The target is a response regulatory domain-containing protein from Bacteroidota.

Target sequence: MVLIDDDSLTNIINKRIIQMVNTTIEVVVFTDIEAAEIFLKTADQSGDYLILLDVNFPFSSGWEFLENYQQFHIQSKVIVLSSSIDTYDRDKARKYSMVVDYITKPLSLEMVKEMLYA

Starting nanobody, numbered sequentially along the chain: QVQLVESGGGLAKPGGSLRLSCVATGTLSRHHFMGWYRQAPGKDRELVAEILDPDYILYADSVKGRFTISRDDAKNAVYLQMSDLKSEDTAVYYCNIKDYDEDSPSLSSTDYWGQGTRVTVSS

Backbone model:
Amino acid sequence: MVLIDDDSLTNIINKRIIQMVNTTIEVVVFTDIEAAEIFLKTADQSGDYLILLDVNFPFSSGWEFLENYQQFHIQSKVIVLSSSIDTYDRDKARKYSMVVDYITKPLSLEMVKEMLYA
Amino acid sequence: QVQLVESGGGLAKPGGSLRLSCVATGTLSRHHFMGWYRQAPGKDRELVAEILDPDYILYADSVKGRFTISRDDAKNAVYLQMSDLKSEDTAVYYCNIKDYDEDSPSLSSTDYWGQGTRVTVSS
């Protein structure tokens, strides 16, 4: 799994929850969208990742990641994590074909089980 | 090097109470989980309770409503208040810290374990 979120505490909690579901899942974390793009451009050759993306960054938006996704030939599926219940953001996420779900934080054990085994 | 020292175990009767304490020495990262695991004879070690902060507290279903976990950051300590003890609570209880390296791209973690404190619940 690839976690893209600028909040280190959120990333630690989410990694802990993922590990509670399955300790063998490799988790890679990025607090910077550009770093995530560089990693995925070379590492995502067959769509074997699941990308958890927060769209709220201080100086850029996670929407930029989705705009750049096609340019960098990233193939893995994206789940948008947001603290927002705003239907505008949910509708905006639907316009991106790589986005397979939109989930309101906080992440739960049940959500992770659905992501991995459903 | 982080070292954990548990105390407070012992013998209790059904319905009784015990309070476990664990004190950590050494340097921990900014965010670390403190918790209690237990291992009964012939069984696997299982999570009992885990705390990161007042908004992140987890309990095993078997202990919800009977056990309370808390932490004191000034003392680097974690506590388990056990109430309404049952015979199935008999186990060796282990203090655990999961210390995450926030500067690592993988958020690598280190587990620290205590030596264990025995809790026996019998009539």

All structures and binding outcomes here are computed predictions, and none comes from an experiment.

## Variant 1: H31→Y

H31→Y in the binder, compared with the starting design, produces tighter predicted binding and becomes the baseline. This CDR1 position rests against the target's L9 and I12 with either residue. The larger tyrosine ring may cover that nonpolar helical surface better, although it finds no new partner.

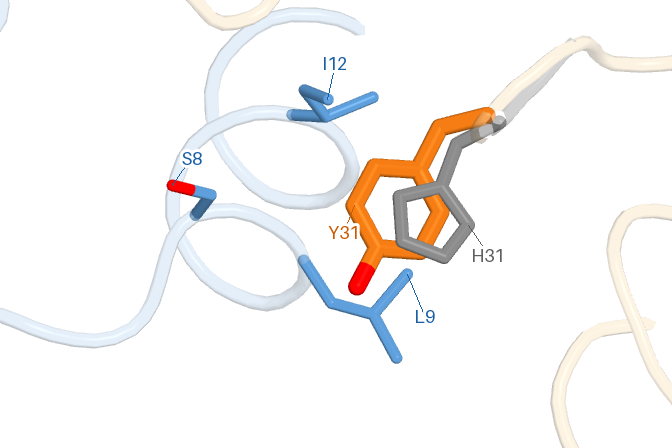
H31→Y beside target S8, L9 and I12, with the old side chain in gray, the new one in orange and target residues in blue. The close-ups each come from a single predicted structure, whose polar contacts are dashed; the discussion ignores those that don't recur across predictions.

## Variant 2: Y100→F

Bottom line on Y100→F: predicted binding is about the same, so the baseline stays. Both rings lie against the target's I12 from CDR3, and phenylalanine also meets its R16. The tyrosine hydroxyl seems dispensable here.

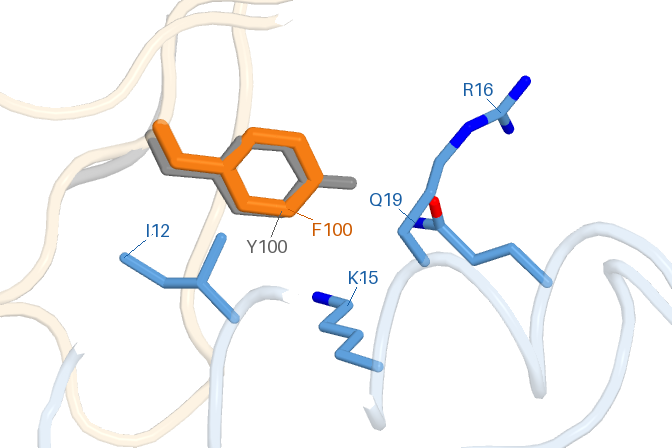
Y100→F with target I12, K15, R16 and Q19.

## Variant 3: D53→T

With D53→T, the binder is expected to hold the target about as strongly, and the replacement is not kept. The CDR2 aspartate only grazes the target's L9, while threonine settles against it. A methyl group suits a leucine neighbor, but this contact apparently adds little.

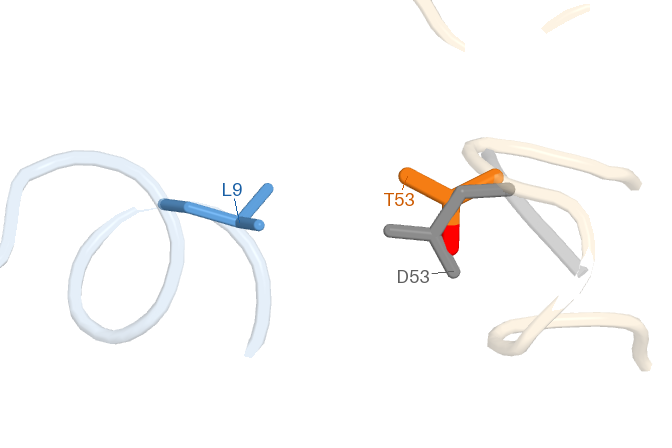
D53→T next to target L9.

## Variant 4: Y56→I

Y56→I, compared with the baseline, produces looser predicted binding and is dropped. Isoleucine preserves this CDR2 position's contact with the target's I13, but the binder's F33 comes away from the target's I12. An aromatic ring at 56 may seat the surrounding surface better than a smaller, branched side chain does.

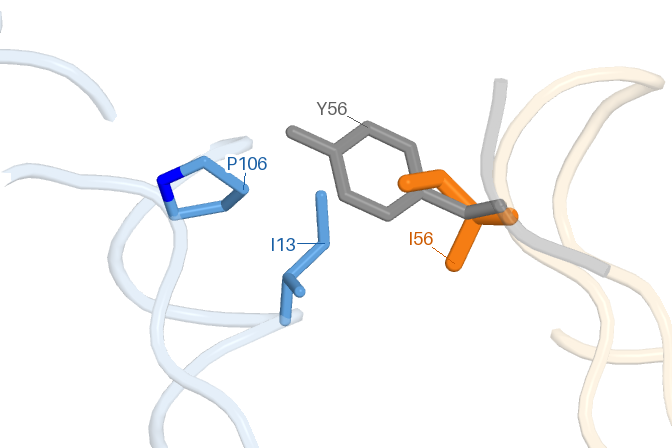
Y56→I with the target's I13 and P106.

## Variant 5: L107→D

The verdict on L107→D is poorer predicted binding, so leucine stays. In CDR3 it nestles among the target's N11, I12 and V29. Aspartate gives up that packing and keeps only the backbone hydrogen bond to target K15. The binder's P105 and S106 pick up contacts with target V29, but these apparently cannot make up for putting a charge in a largely nonpolar site.

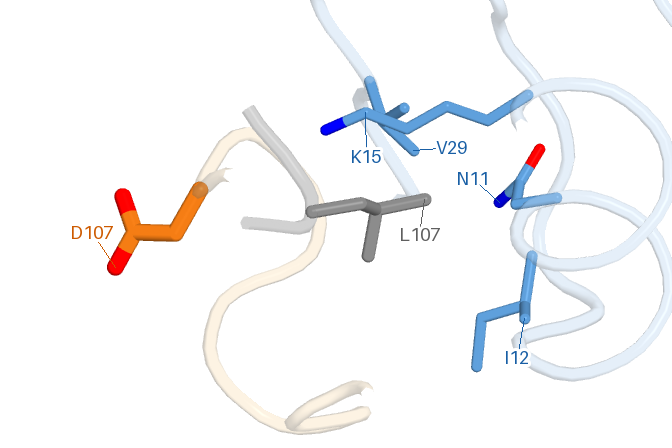
L107→D among target N11, I12, K15 and V29.

## Variant 6: E50→A

If the binder carries E50→A, it is predicted to bind far less strongly, and the baseline is unchanged. E50 in CDR2 forms a salt bridge with the target's R16, which alanine cannot do. The variant has no reliable modelled placement on the target, suggesting that this charge pair anchors the interface.

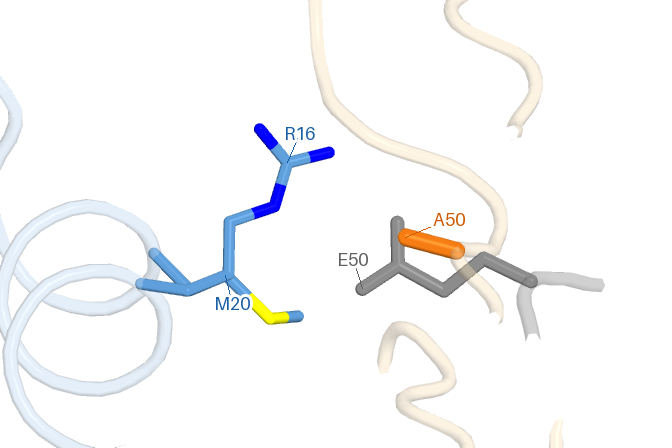
E50→A with target R16 and M20.

## Variant 7: S106→N

Set against the baseline, S106→N produces tighter computed binding and is carried forward. The backbone of this CDR3 residue still hydrogen bonds to the target's K15. Asparagine also leans on target V28 and hydrogen bonds to the backbone of V29, so its longer amide side chain probably helps fasten the loop to that strand.

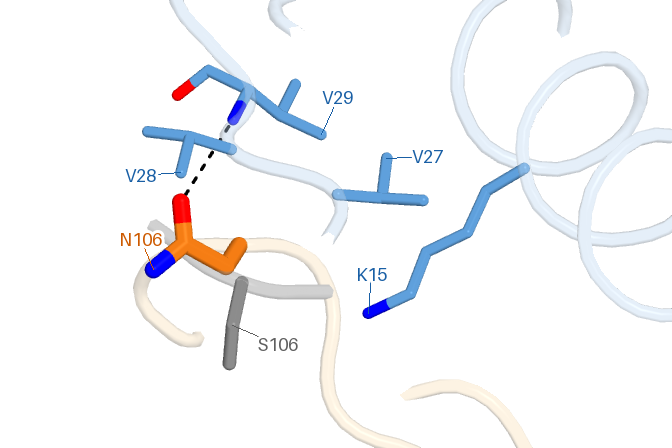
S106→N alongside target K15, V27, V28 and V29.

## Variant 8: Y56→F/L58→Y/Y100→V/S108→D

Bottom line on Y56→F/L58→Y/Y100→V/S108→D: improved predicted binding, and all four replacements join the baseline. In CDR2, F56 retains the contacts with target I13 and I17, while Y58 keeps target M20 and extends to L109. In CDR3, V100 stays on target I12 but loses a hydrogen bond that tyrosine makes to Q19 in the previous baseline. D108 turns a glancing contact with target K15 into a salt bridge.

Elsewhere, the binder's F33 leaves target I13, and its L107 loses the backbone hydrogen bond to target K15. Broader nonpolar coverage and the new charge pair could both help, but no single replacement can take the credit.

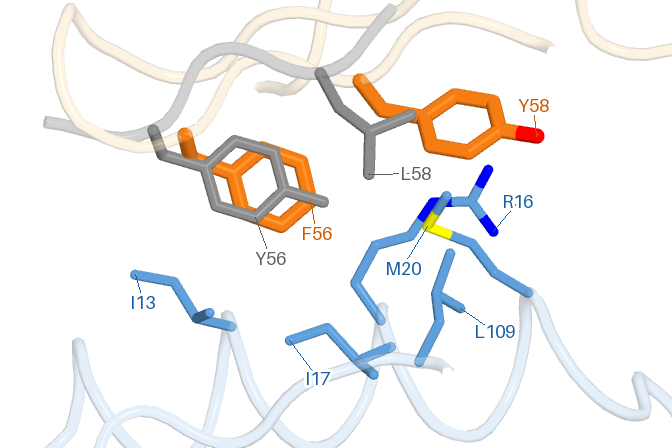
Y56→F/L58→Y with target I13, R16, I17, M20 and L109.

## Variant 9: L52→F

Given L52→F, the binder is expected to bind about as strongly, so leucine remains. Phenylalanine at this CDR2 position adds target L9 to the existing I13 contact, and the binder's F33 regains I13. The contacts alone don't explain why the extra packing brings no gain.

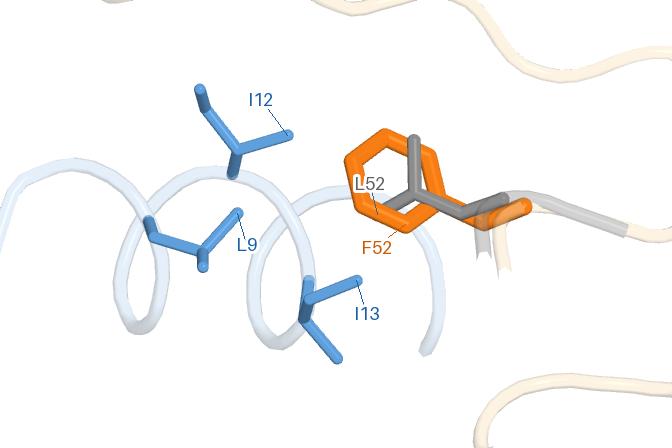
L52→F near target L9, I12 and I13.

## Variant 10: D108→H

D108→H, compared with the baseline, produces roughly equivalent predicted binding and is not adopted. Histidine loses the salt bridge and merely brushes the target's K15, while the backbone of binder L107 recovers its hydrogen bond to that lysine. Either these changes offset each other or the salt bridge contributes little.

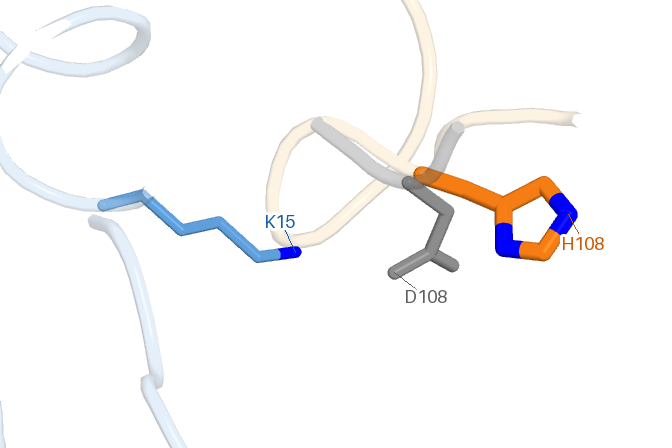
D108→H beside target K15.

## Variant 11: F56→T/Y58→I/K98→R/N106→P

The result for F56→T/Y58→I/K98→R/N106→P is much poorer predicted binding, and the set is discarded. The smaller T56 and I58 keep target I13 and M20, respectively, but lose I17 and L109. In CDR3, R98 still puts a positive charge near target R16, without the packing that lysine provides.

The binder's P106 keeps its backbone bond to target K15 but loses V28 and V29, and its D108 no longer pairs with K15. With so much changing together, the drop cannot be pinned on one replacement.

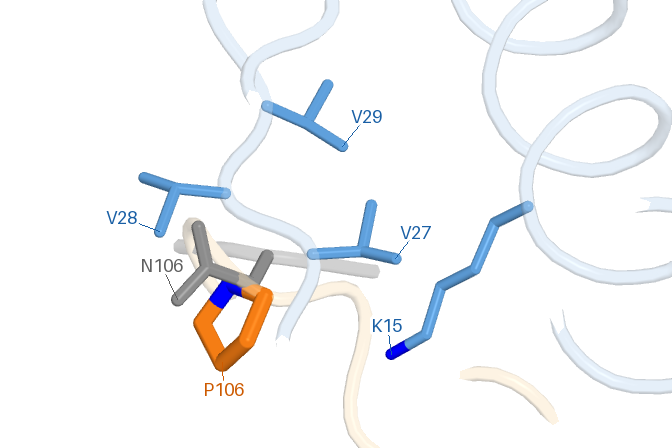
N106→P with target K15, V27, V28 and V29.

## Variant 12: L107→G

If the binder takes L107→G, it is modelled to bind less strongly, so the baseline stands. Glycine has no side chain to fill the space between target N11, I12 and V29, and it only skims K15. Since both glycine and aspartate do worse here, the missing nonpolar bulk is a likely common cause.

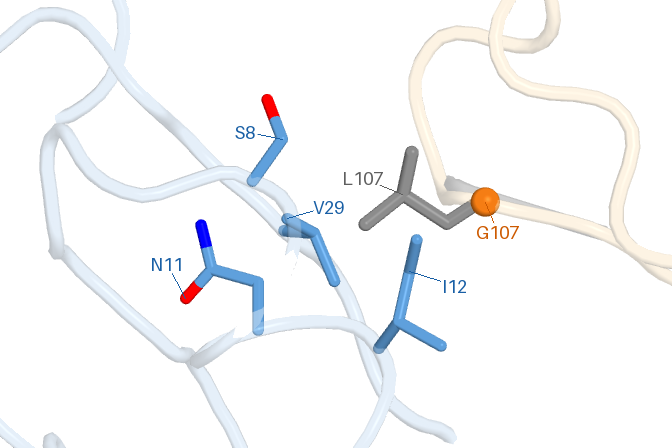
L107→G with target S8, N11, I12 and V29.

## Variant 13: N106→V

Relative to the baseline, N106→V produces looser predicted binding and is set aside. Valine keeps the contact with target V28 and the backbone bond to K15, but its side chain cannot hydrogen bond to V29. The binder's D108 also loses its salt bridge, while L107 regains its backbone bond to target K15. A similar exchange is tolerated in D108→H, which points to the missing amide as the likelier cause.

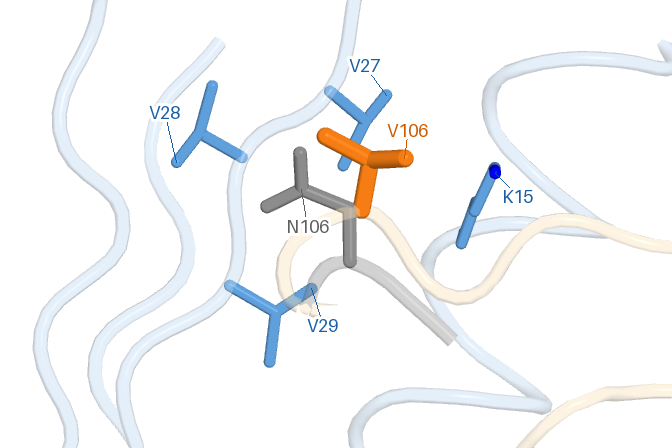
N106→V alongside target K15, V27, V28 and V29.

## Variant 14: F33→E/E102→D/L107→I/D108→E

Bottom line on F33→E/E102→D/L107→I/D108→E: much poorer computed binding, with nothing carried forward. E33 in CDR1 gains a salt bridge to target R16 but gives up the ring's contact with I12. In CDR3, position 102 remains marginal, I107 keeps leucine's partners and adds a backbone bond to target K15, and E108 loses the salt bridge to K15. Losing the F33 ring is a plausible cause, though it is not tested alone.

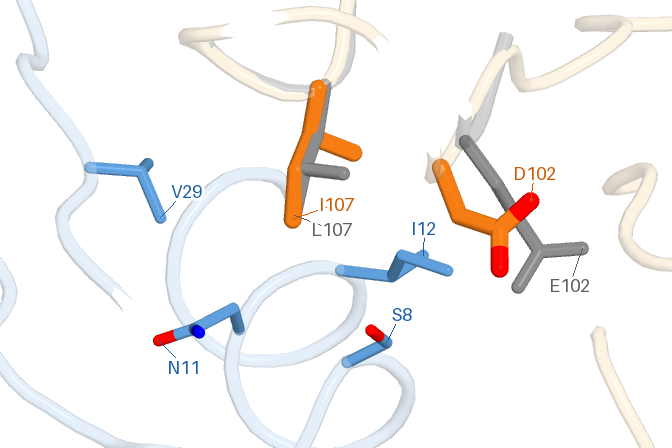
L107→I/E102→D near target S8, N11, I12 and V29.

## Variant 15: E50→K/E102→L/N106→W/D108→Q

With E50→K/E102→L/N106→W/D108→Q, the binder is expected to bind far less strongly, and the baseline holds. No dependable bound arrangement emerges, so the new contacts are unknown. The replacements remove the acidic partners of target R16 and K15 and the amide that bonds to V29, while binder E102 has little contact to lose. Lysine facing R16 should be repulsive, and E50→A suggests that losing the glutamate could be enough.

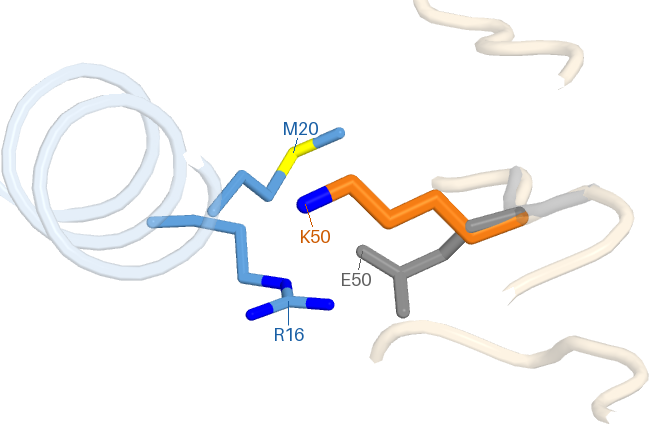
E50→K near target R16 and M20, with the variant laid onto the earlier design's pose.

## Variant 16: F33→V/E50→K/Y58→N/L107→D

F33→V/E50→K/Y58→N/L107→D, compared with the baseline, produces far looser predicted binding and is rejected. Again, the binder cannot be placed with any certainty. The charge facing target R16 is reversed, and side chains that cover target I12, M20, V29 and L109 become smaller or more polar. Both charge pairing and nonpolar packing probably suffer.

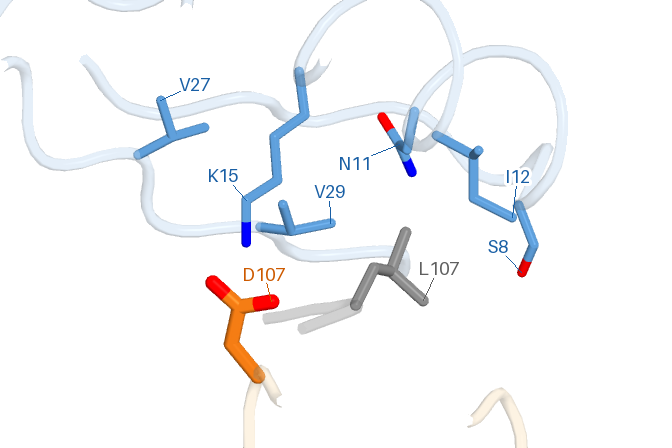
L107→D with target S8, N11, I12, K15, V27 and V29, with the variant superimposed on the earlier design's pose.

## Variant 17: F33→I/L52→Q/Y58→L/E102→D

The verdict on F33→I/L52→Q/Y58→L/E102→D is much poorer predicted binding, so the set is not kept. I33 holds target R16 but loses I12, Q52 shifts from target I13 to L9, and L58 keeps target M20 but loses L109. The binder's D102 makes no lasting contact. Because E50 is unchanged, this suggests that the anchor also needs nonpolar packing around it, although the individual effects cannot be separated.

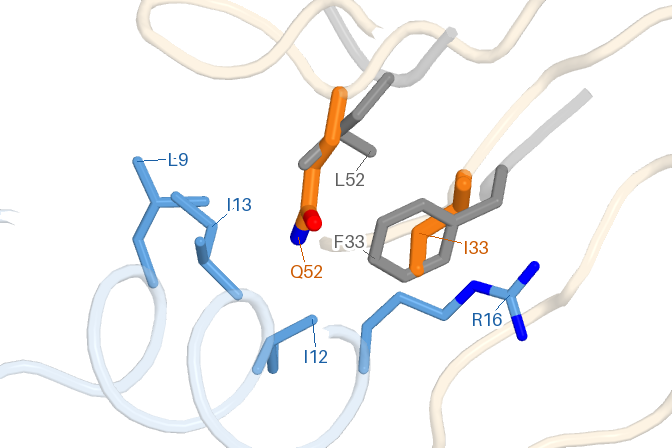
L52→Q/F33→I with target L9, I12, I13 and R16.

## The final design

The best design is variant 8, which carries H31→Y/Y56→F/L58→Y/Y100→V/S106→N/S108→D. It is predicted to bind far better than the starting nanobody, and its interface is modelled with confidence.

Final sequence: QVQLVESGGGLAKPGGSLRLSCVATGTLSRYHFMGWYRQAPGKDRELVAEILDPDFIYYADSVKGRFTISRDDAKNAVYLQMSDLKSEDTAVYYCNIKDVDEDSPNLDSTDYWGQGTRVTVSS

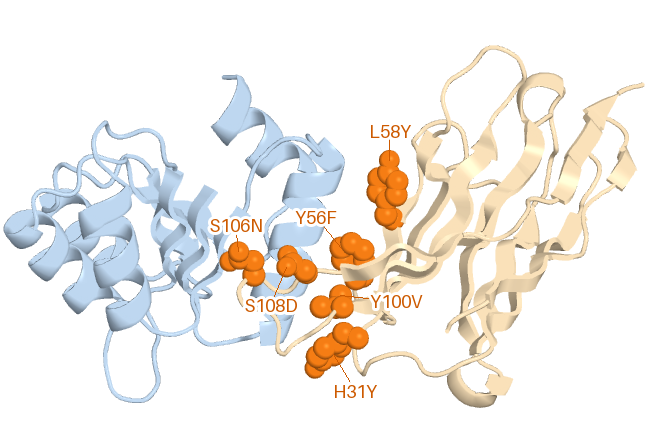
The whole final complex, with the target in pale blue, the binder in pale orange and side chains that differ from the start as orange spheres.

## What this target wants from a binder

The predictions favor an acidic partner for the target's R16, surrounded by nonpolar packing. Binder E50 supplies the charge, while F33 and K98 lie against the arginine and framework Y37 hydrogen bonds to it. The target's helical surface of L9, I12, I13, I17, M20 and L109 is best served by aromatic residues at binder positions 31, 33, 56 and 58, with leucine or phenylalanine at 52. Single replacements support the rings at 31 and 56, whereas the evidence for 33 and 58 comes only from combined changes.

In CDR3, the predictions favor asparagine at 106 to hydrogen bond to the target's strand, and a bulky nonpolar residue such as leucine at 107. There is more freedom at binder positions 53, 100 and 108, where the single replacements tried make little difference.

The changes to avoid are removing or reversing the charge at 50, taking the amide from 106, emptying or charging position 107, and trading the rings at 33, 56 and 58 for smaller or polar side chains. An added contact does not by itself mean tighter predicted binding.